Edits to a nanobody against a Bacteroidota protein

The target was the erythromycin biosynthesis protein CIII-like C-terminal domain-containing protein from Bacteroidota.

Target sequence, possibly a single domain: MPRADIYITNGGYGGTLLAIQHGLPMVAAGINEGKNEICARIGYFKLGIDLKTEKPTPQKIRMAVKNIFSNPEYKKNVEKLRNQFRQYNTNKLAADHILNLVEK

Starting nanobody, numbered sequentially rather than by an antibody scheme: QVQLVESGGGLVQAGDSLRLACAASGIISSIKSVGWFRQAPGKEREYIARIYLSIGMTYYADSVKGRYTISRDNAKNTAYLQMNSLKPEDTANYYCAADTRDRIGRGGFPDDYWGQGTQVTVSS

Computed backbone of the complex, before any changes:
Amino acid sequence: MPRADIYITNGGYGGTLLAIQHGLPMVAAGINEGKNEICARIGYFKLGIDLKTEKPTPQKIRMAVKNIFSNPEYKKNVEKLRNQFRQYNTNKLAADHILNLVEK
Amino acid sequence: QVQLVESGGGLVQAGDSLRLACAASGIISSIKSVGWFRQAPGKEREYIARIYLSIGMTYYADSVKGRYTISRDNAKNTAYLQMNSLKPEDTANYYCAADTRDRIGRGGFPDDYWGQGTQVTVSS
């Protein structure tokens, strides 16, 4: 049975990297200190759902979790990225991959 | 630094109810979810329930779904496991555990903090 874990992140680099390394789709909620850029890319590349807020309500988090669990695309996308990281030093490439996914 | 203490275990008859408590102390603001596990003699530890404190979402294993209810009392920093319609198969040492990571899952976690356990014995 596939593990169905979801990571909740504020868009920090370390937490986002950890989630990808473990193949975890994300619920992202962060604005400050450049975190909105990472969160926006999480949403755009369907690695998870970007709630576009620093302070998500419990209801918004629950809805995002349900949506991710019902859509296998999120897990599939994160696992693809995890596999790419395994080819290289993940610390060096994690933010670059997220920010510089040129082909999509 | 989180300490967890279970209470409420005991000897009951099949069909009875029992409520377990998991009281937390220390740096309790770091706790994101509280899970319950049980281990019967000679068996692997079984993950049975979890509550996510910030969002109120719950999980139950199929073995207990419909019979057990997990809840919490924020004022007392305590999670509860209400166990109804108890069966001899529910006999086990029950542990609560706390996870400090911001994650949601339908399987068990390697939790960060564990209680010492409380024994529940259900006689037929």

All structures and binding effects described here, however plausible, were computed rather than measured.

1. I55L+P110D, in CDR2 and CDR3 respectively, was expected to reduce affinity. Neither this design nor the starting nanobody could be placed reliably on the target, so no contacts explained the difference. The starting nanobody remained the incumbent.

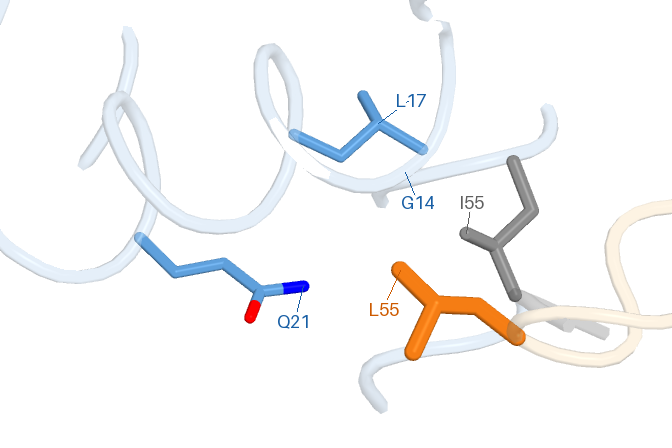
I55L near target Gly14, Leu17 and Gln21, with the old binder laid onto the new pose (old side chain gray, new orange, target residues blue). Each close-up shows one of several predicted models, with close polar atoms joined by dashes; only those that persist from model to model count as bonds in the text.

2. With D102N+G105S in CDR3, computed binding went up. A well-defined complex appeared: binder Asn102 lay against target Ile8, their backbones hydrogen-bonded, and binder Ser105 hydrogen-bonded to the backbone of target Arg3. Removing a charge or stiffening the loop may have favored pairing with the target strand. Both edits were carried forward in the new incumbent.

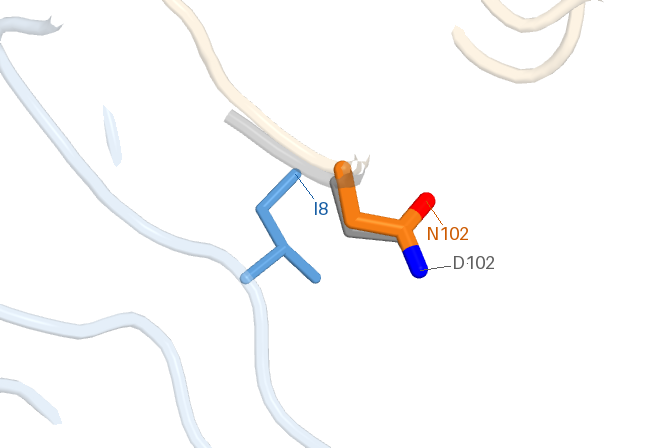
D102N beside target Ile8.

3. N102G+R106G was expected to hurt greatly, and the pose became uncertain. In the incumbent, Asn102 had rested on target Ile8, while binder Arg106 had covered target Phe69 and made a backbone hydrogen bond to target Asp5. Glycines would remove that packing and probably loosen CDR3.

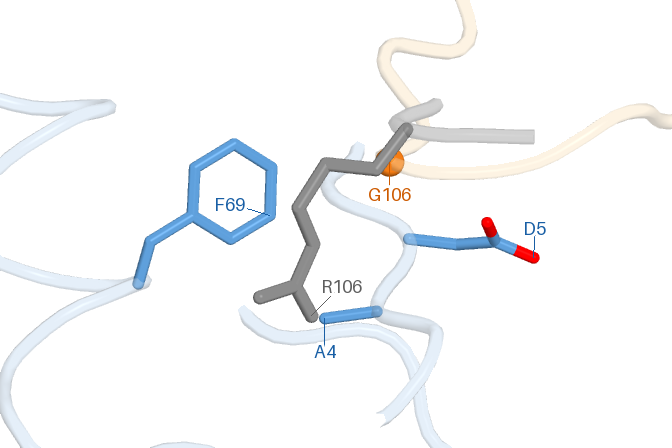
R106G with target Ala4, Asp5 and Phe69.

4. S54A+I104V left computed binding about unchanged, and the incumbent stayed. Binder residue 54 only grazed target Pro58 either way. Binder Val104 kept the backbone pairing with target Ile6 and the packing against helical Val65 and Phe69, but lost isoleucine's contact with Ile8 and backbone bond with Asp5. Gains nearby may have compensated: binder Asn102 added a hydrogen bond to the target Ile8 backbone, and binder Ser105 settled against target Asp5.

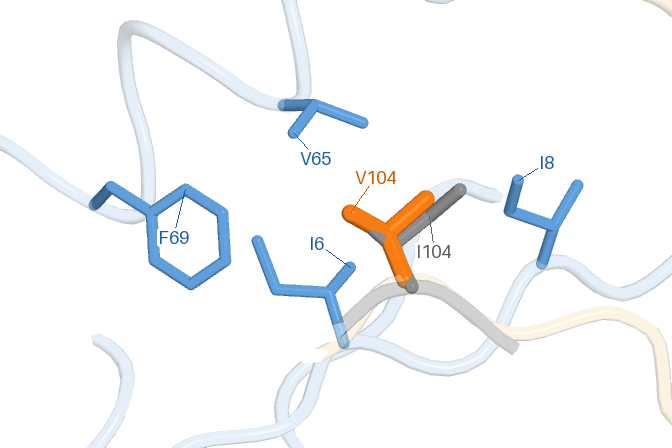
I104V among target Ile6, Ile8, Val65 and Phe69.

5. Computed binding went down with I104V+F109W. Binder Val104 again gave up target Ile8 and Asp5, while binder Trp109 merely brushed target Arg3 and Asp5, much as phenylalanine had brushed Arg3. Because valine had been tolerated alongside S54A, the bulky tryptophan was a plausible cause, although it was not tested alone.

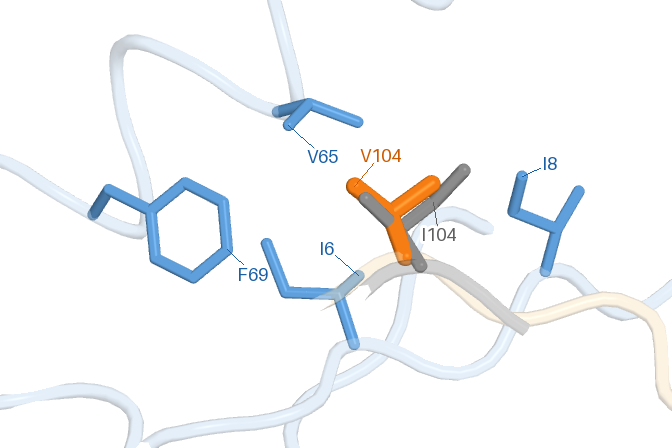
I104V with target Ile6, Ile8, Val65 and Phe69.

6. I55R+G108R was expected to reduce affinity sharply, and no reliable pose remained. Binder Ile55 had nestled against Pro58, Ile61 and Arg62 of the target helix, and binder Gly108 had lightly touched target Arg3. Each new arginine would thus sit near a target arginine, suggesting repulsion as well as crowding.

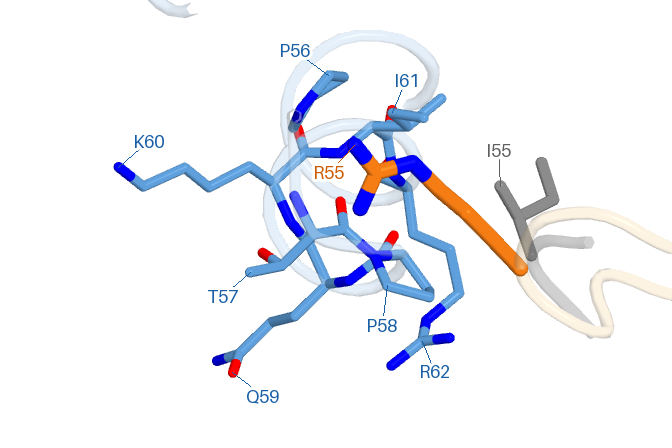
I55R laid onto the earlier pose, near target Pro58, Ile61 and Arg62.

7. N102M+R106H was expected to hurt. Binder Met102 preserved the backbone pairing and packing with target Ile8. Binder His106 still lay on target Phe69 but lacked the backbone hydrogen bond to Asp5, and binder Ile55 lost its packing against target Pro58. The edits may therefore have disturbed the seating of both loops.

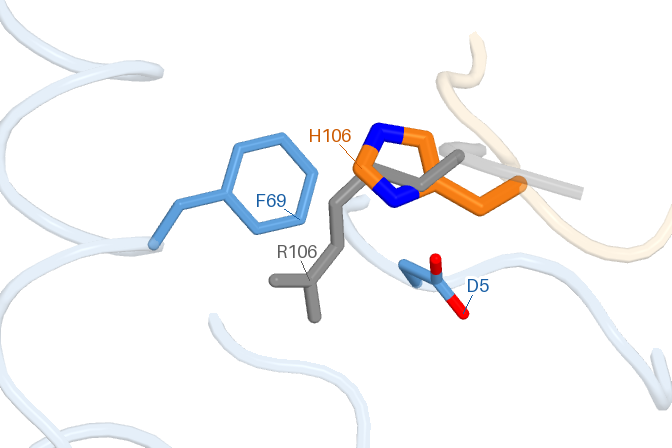
R106H beside target Asp5 and Phe69.

8. For S105R+G108A, computed binding went down steeply, and the binder's placement became unclear. Binder Ser105 had hydrogen-bonded to the backbone of target Arg3, with binder Gly108 near the same residue. Larger side chains may not have fitted beside this target loop, particularly a positively charged one.

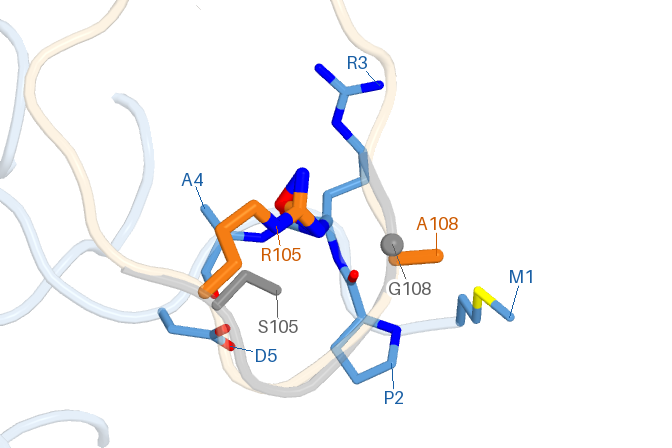
S105R+G108A with target residues Met1 through Asp5.

9. I104D+S105Y was expected to reduce affinity greatly and gave no dependable complex. Binder Ile104 had occupied the hydrophobic patch formed by target Ile8, Val65 and Phe69, where burying a carboxylate would probably be costly. Tyrosine was also unlikely to reproduce serine's short reach to the target Arg3 backbone.

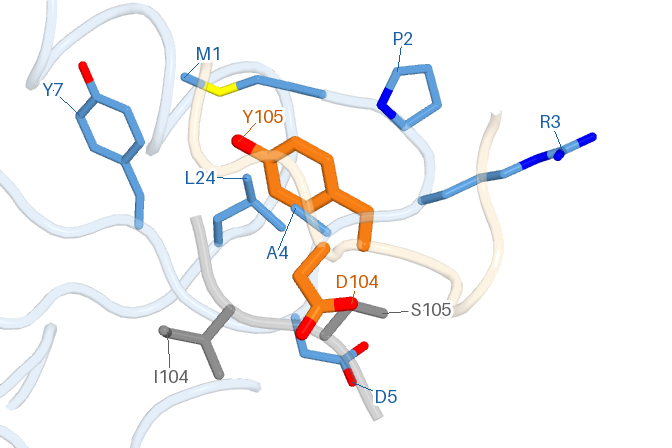
I104D+S105Y laid onto the earlier pose, near target Arg3, Asp5 and Tyr7.

10. The CDR2 edits I55Y+M57R were expected to hurt severely, leaving the pose unresolved. Binder Ile55 and Met57 had lain along the target helix, the methionine against Arg62 and Val65. Arginine would bring a like charge toward target Arg62, and tyrosine may have been too large for isoleucine's place.

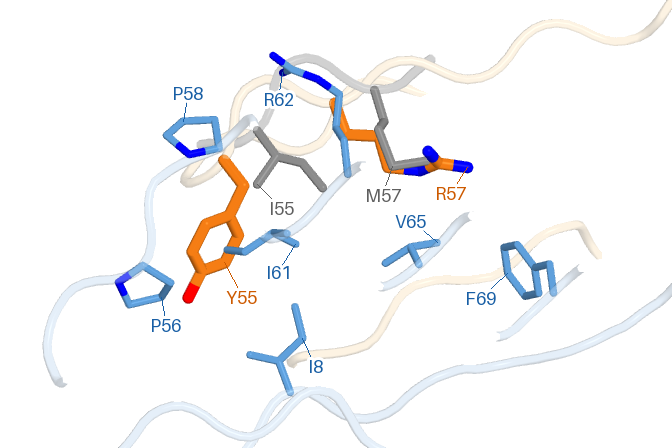
I55Y+M57R with target Pro58, Ile61, Arg62 and Val65.

11. Computed binding went far down with N102S+I104R, and no trustworthy pose emerged. Serine offered less surface to target Ile8 than asparagine had, while arginine put a long, charged side chain where binder Ile104 had met the hydrophobic patch. Either could have undermined the strand pairing.

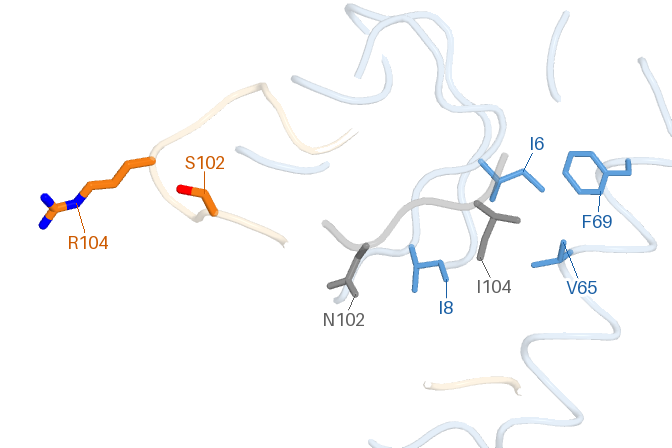
N102S+I104R laid onto the earlier pose, near target Ile6, Ile8, Val65 and Phe69.

12. S54K+I55L was expected to enhance affinity, and this design became the incumbent. Binder Lys54, like serine, scarcely reached target Pro58. Binder Leu55 retained the packing against target Pro58 and Ile61 and the backbone hydrogen bond to Arg62, but no longer packed against that arginine. These contacts did not explain the gain.

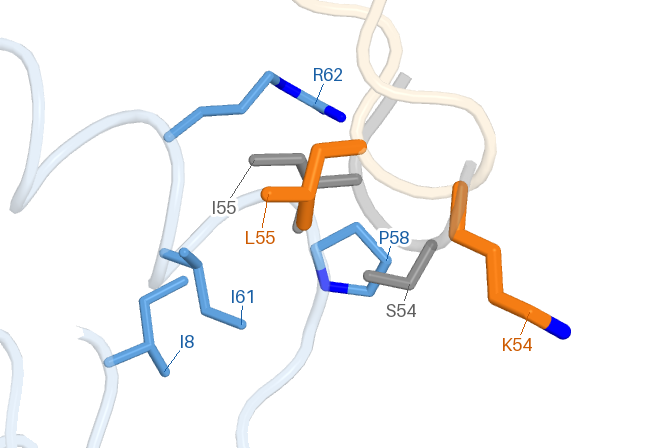
S54K+I55L with target Ile8, Pro58, Ile61 and Arg62.

13. Relative to the new incumbent, R106I+G108R was expected to hurt badly, and the pose was no longer secure. Branched isoleucine may have failed to lie across target Phe69 as binder Arg106 had. Arginine at binder position 108 again risked repulsion from target Arg3.

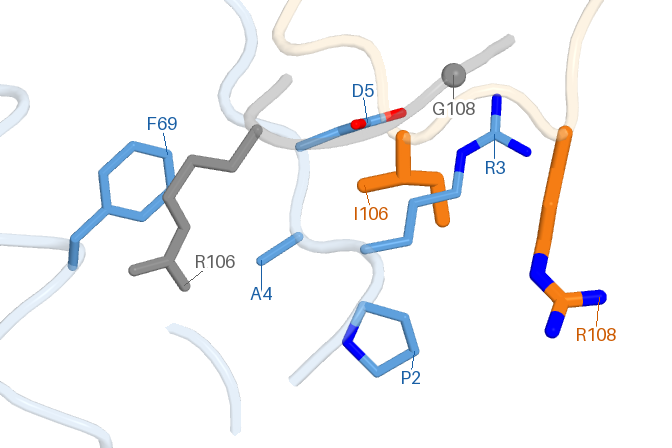
R106I+G108R laid onto the earlier pose, near target Arg3, Asp5 and Phe69.

14. S105D+R106D sent computed binding sharply down, with no convincing placement. The incumbent's Ser105 had skimmed target Arg3, Ala4 and Asp5, and its Arg106 had leaned on target Phe69. Adjacent aspartates would probably repel target Asp5 and cover the aromatic ring poorly.

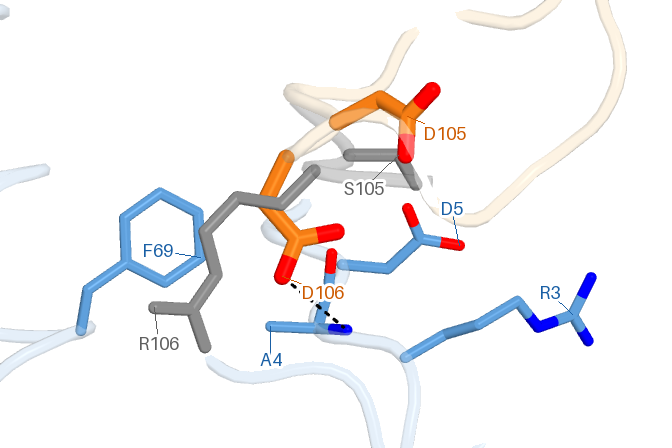
S105D+R106D with target Arg3, Ala4, Asp5 and Phe69.

15. L55K+F109L was expected to reduce affinity markedly, and the complex became ill-defined. Binder Leu55 had fitted against nonpolar target Pro58 and Ile61, whereas binder Phe109 had only grazed target Arg3. The lysine charge thus seemed the likelier problem, though the edits were not separated.

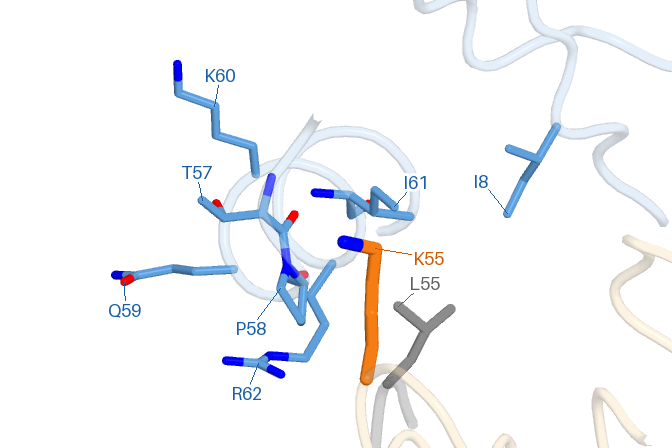
L55K laid onto the earlier pose, near target Pro58, Ile61 and Arg62.

16. With L55M+S105G, computed binding went down heavily and the pose became doubtful. Glycine restored the residue of the starting nanobody, which had also lacked a clear pose, perhaps because CDR3 was too flexible. Methionine, though hydrophobic, may also have matched target Pro58 and Ile61 less well than leucine.

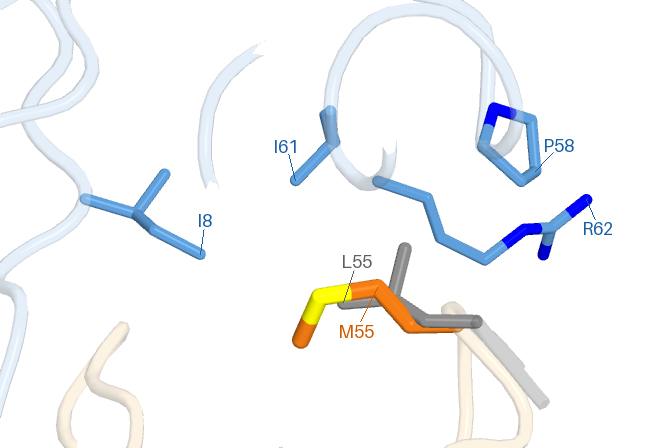
L55M with target Ile8, Pro58, Ile61 and Arg62.

17. I104N+S105D was expected to hurt greatly, and the binder could not be positioned with confidence. Asparagine is near isoleucine in size, but its polar amide would presumably suit target Ile8, Val65 and Phe69 poorly. The aspartate again brought negative charge near target Asp5.

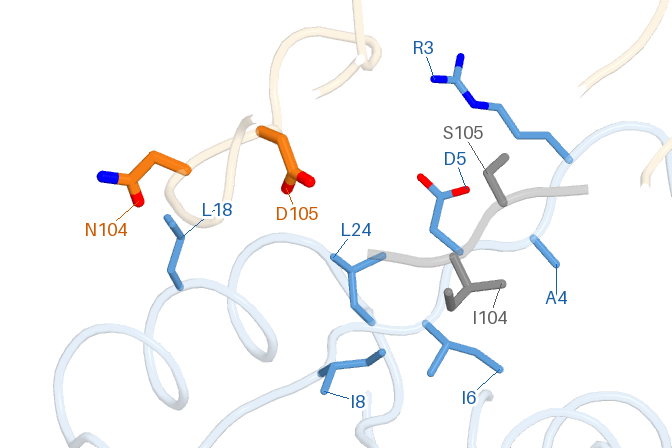
I104N+S105D laid onto the earlier pose, near target Arg3, Asp5, Ile6 and Ile8.

18. L55T+R106K was expected to reduce affinity by a wide margin and yielded no settled pose. Threonine offered less nonpolar surface to target Pro58 and Ile61. Lysine kept the charge of binder Arg106 but lacked its flat guanidinium group, which may have mattered against target Phe69.

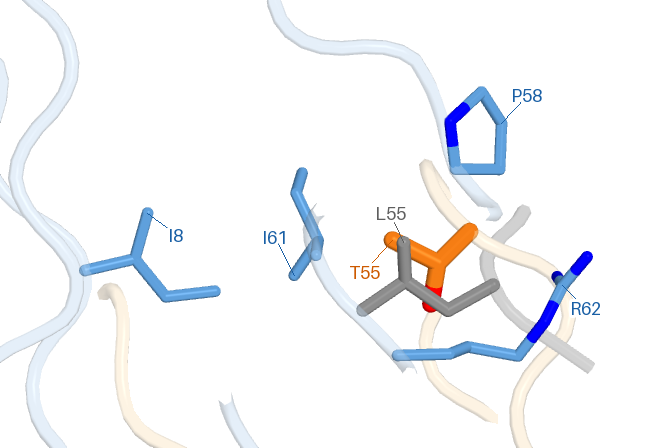
L55T with target Ile8, Pro58, Ile61 and Arg62.

19. With R103I+F109I, computed binding went up strongly, and both edits were kept. Binder Arg103 and Phe109 had made only glancing contact with target Ile6 and Arg3, respectively. Now binder Ile103 packed against target Ala4, and binder Ile109 against target Arg3. Closer packing and less positive charge near Arg3 plausibly contributed, although neither edit could be credited alone.

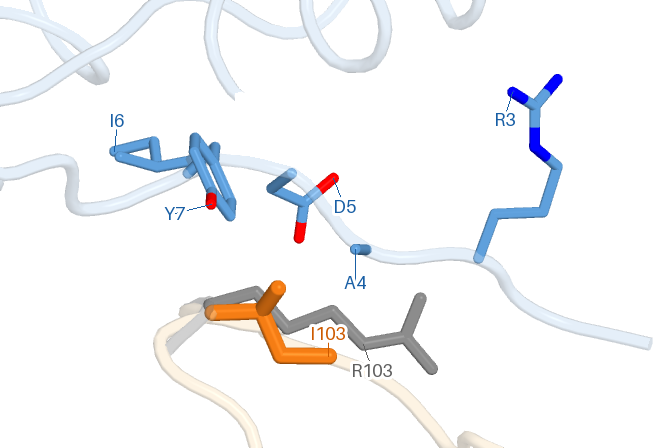
R103I with target residues Arg3 through Tyr7.

Design 19, carrying S54K+I55L+D102N+R103I+G105S+F109I, was the best overall, with a confidently modelled interface and far better predicted binding than the starting nanobody.

Final sequence: QVQLVESGGGLVQAGDSLRLACAASGIISSIKSVGWFRQAPGKEREYIARIYLKLGMTYYADSVKGRYTISRDNAKNTAYLQMNSLKPEDTANYYCAADTRNIISRGGIPDDYWGQGTQVTVSS

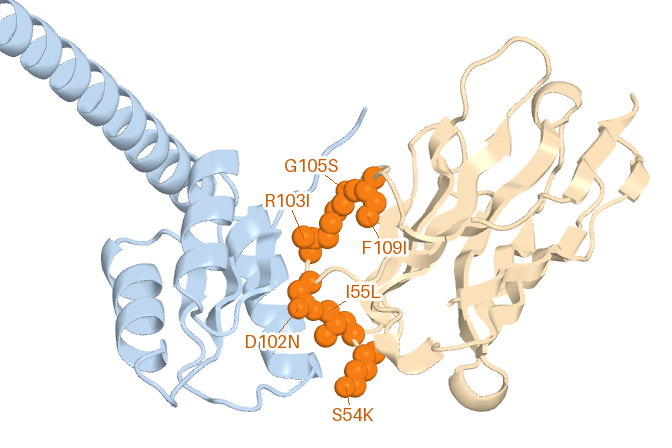
The final complex, with the target pale blue, the binder pale orange and side chains that differ from the start as orange spheres.

The predictions favored a binder whose CDR3 paired with the target strand, through backbone hydrogen bonds from binder Asn102 to target Ile8 and from binder Ile104 to target Asp5 and Ile6. Position 104 appeared to need a branched hydrophobic side chain for target Ile6, Ile8, Val65 and Phe69, with valine tolerated in one design. Around it, the preferred residues were neutral asparagine at 102, small serine at 105 to bond with the target Arg3 backbone, and isoleucines at 103 and 109 for target Ala4 and Arg3. Arginine was favored at 106, where in the final design it covered target Phe69 and formed a salt bridge with target Asp5.

Along the target helix, the predictions favored hydrophobic CDR2 side chains: binder Leu55 on target Pro58 and Ile61, binder Met57 on target Arg62 and Val65, and binder Tyr59 on target Phe69. They argued against charged or polar residues at binder positions 55 and 104, arginine at 57 or 108, glycine, aspartate or bulky residues at 105, and replacing Arg106. Because every edit was made as part of a pair, these preferences for individual positions remained inferences.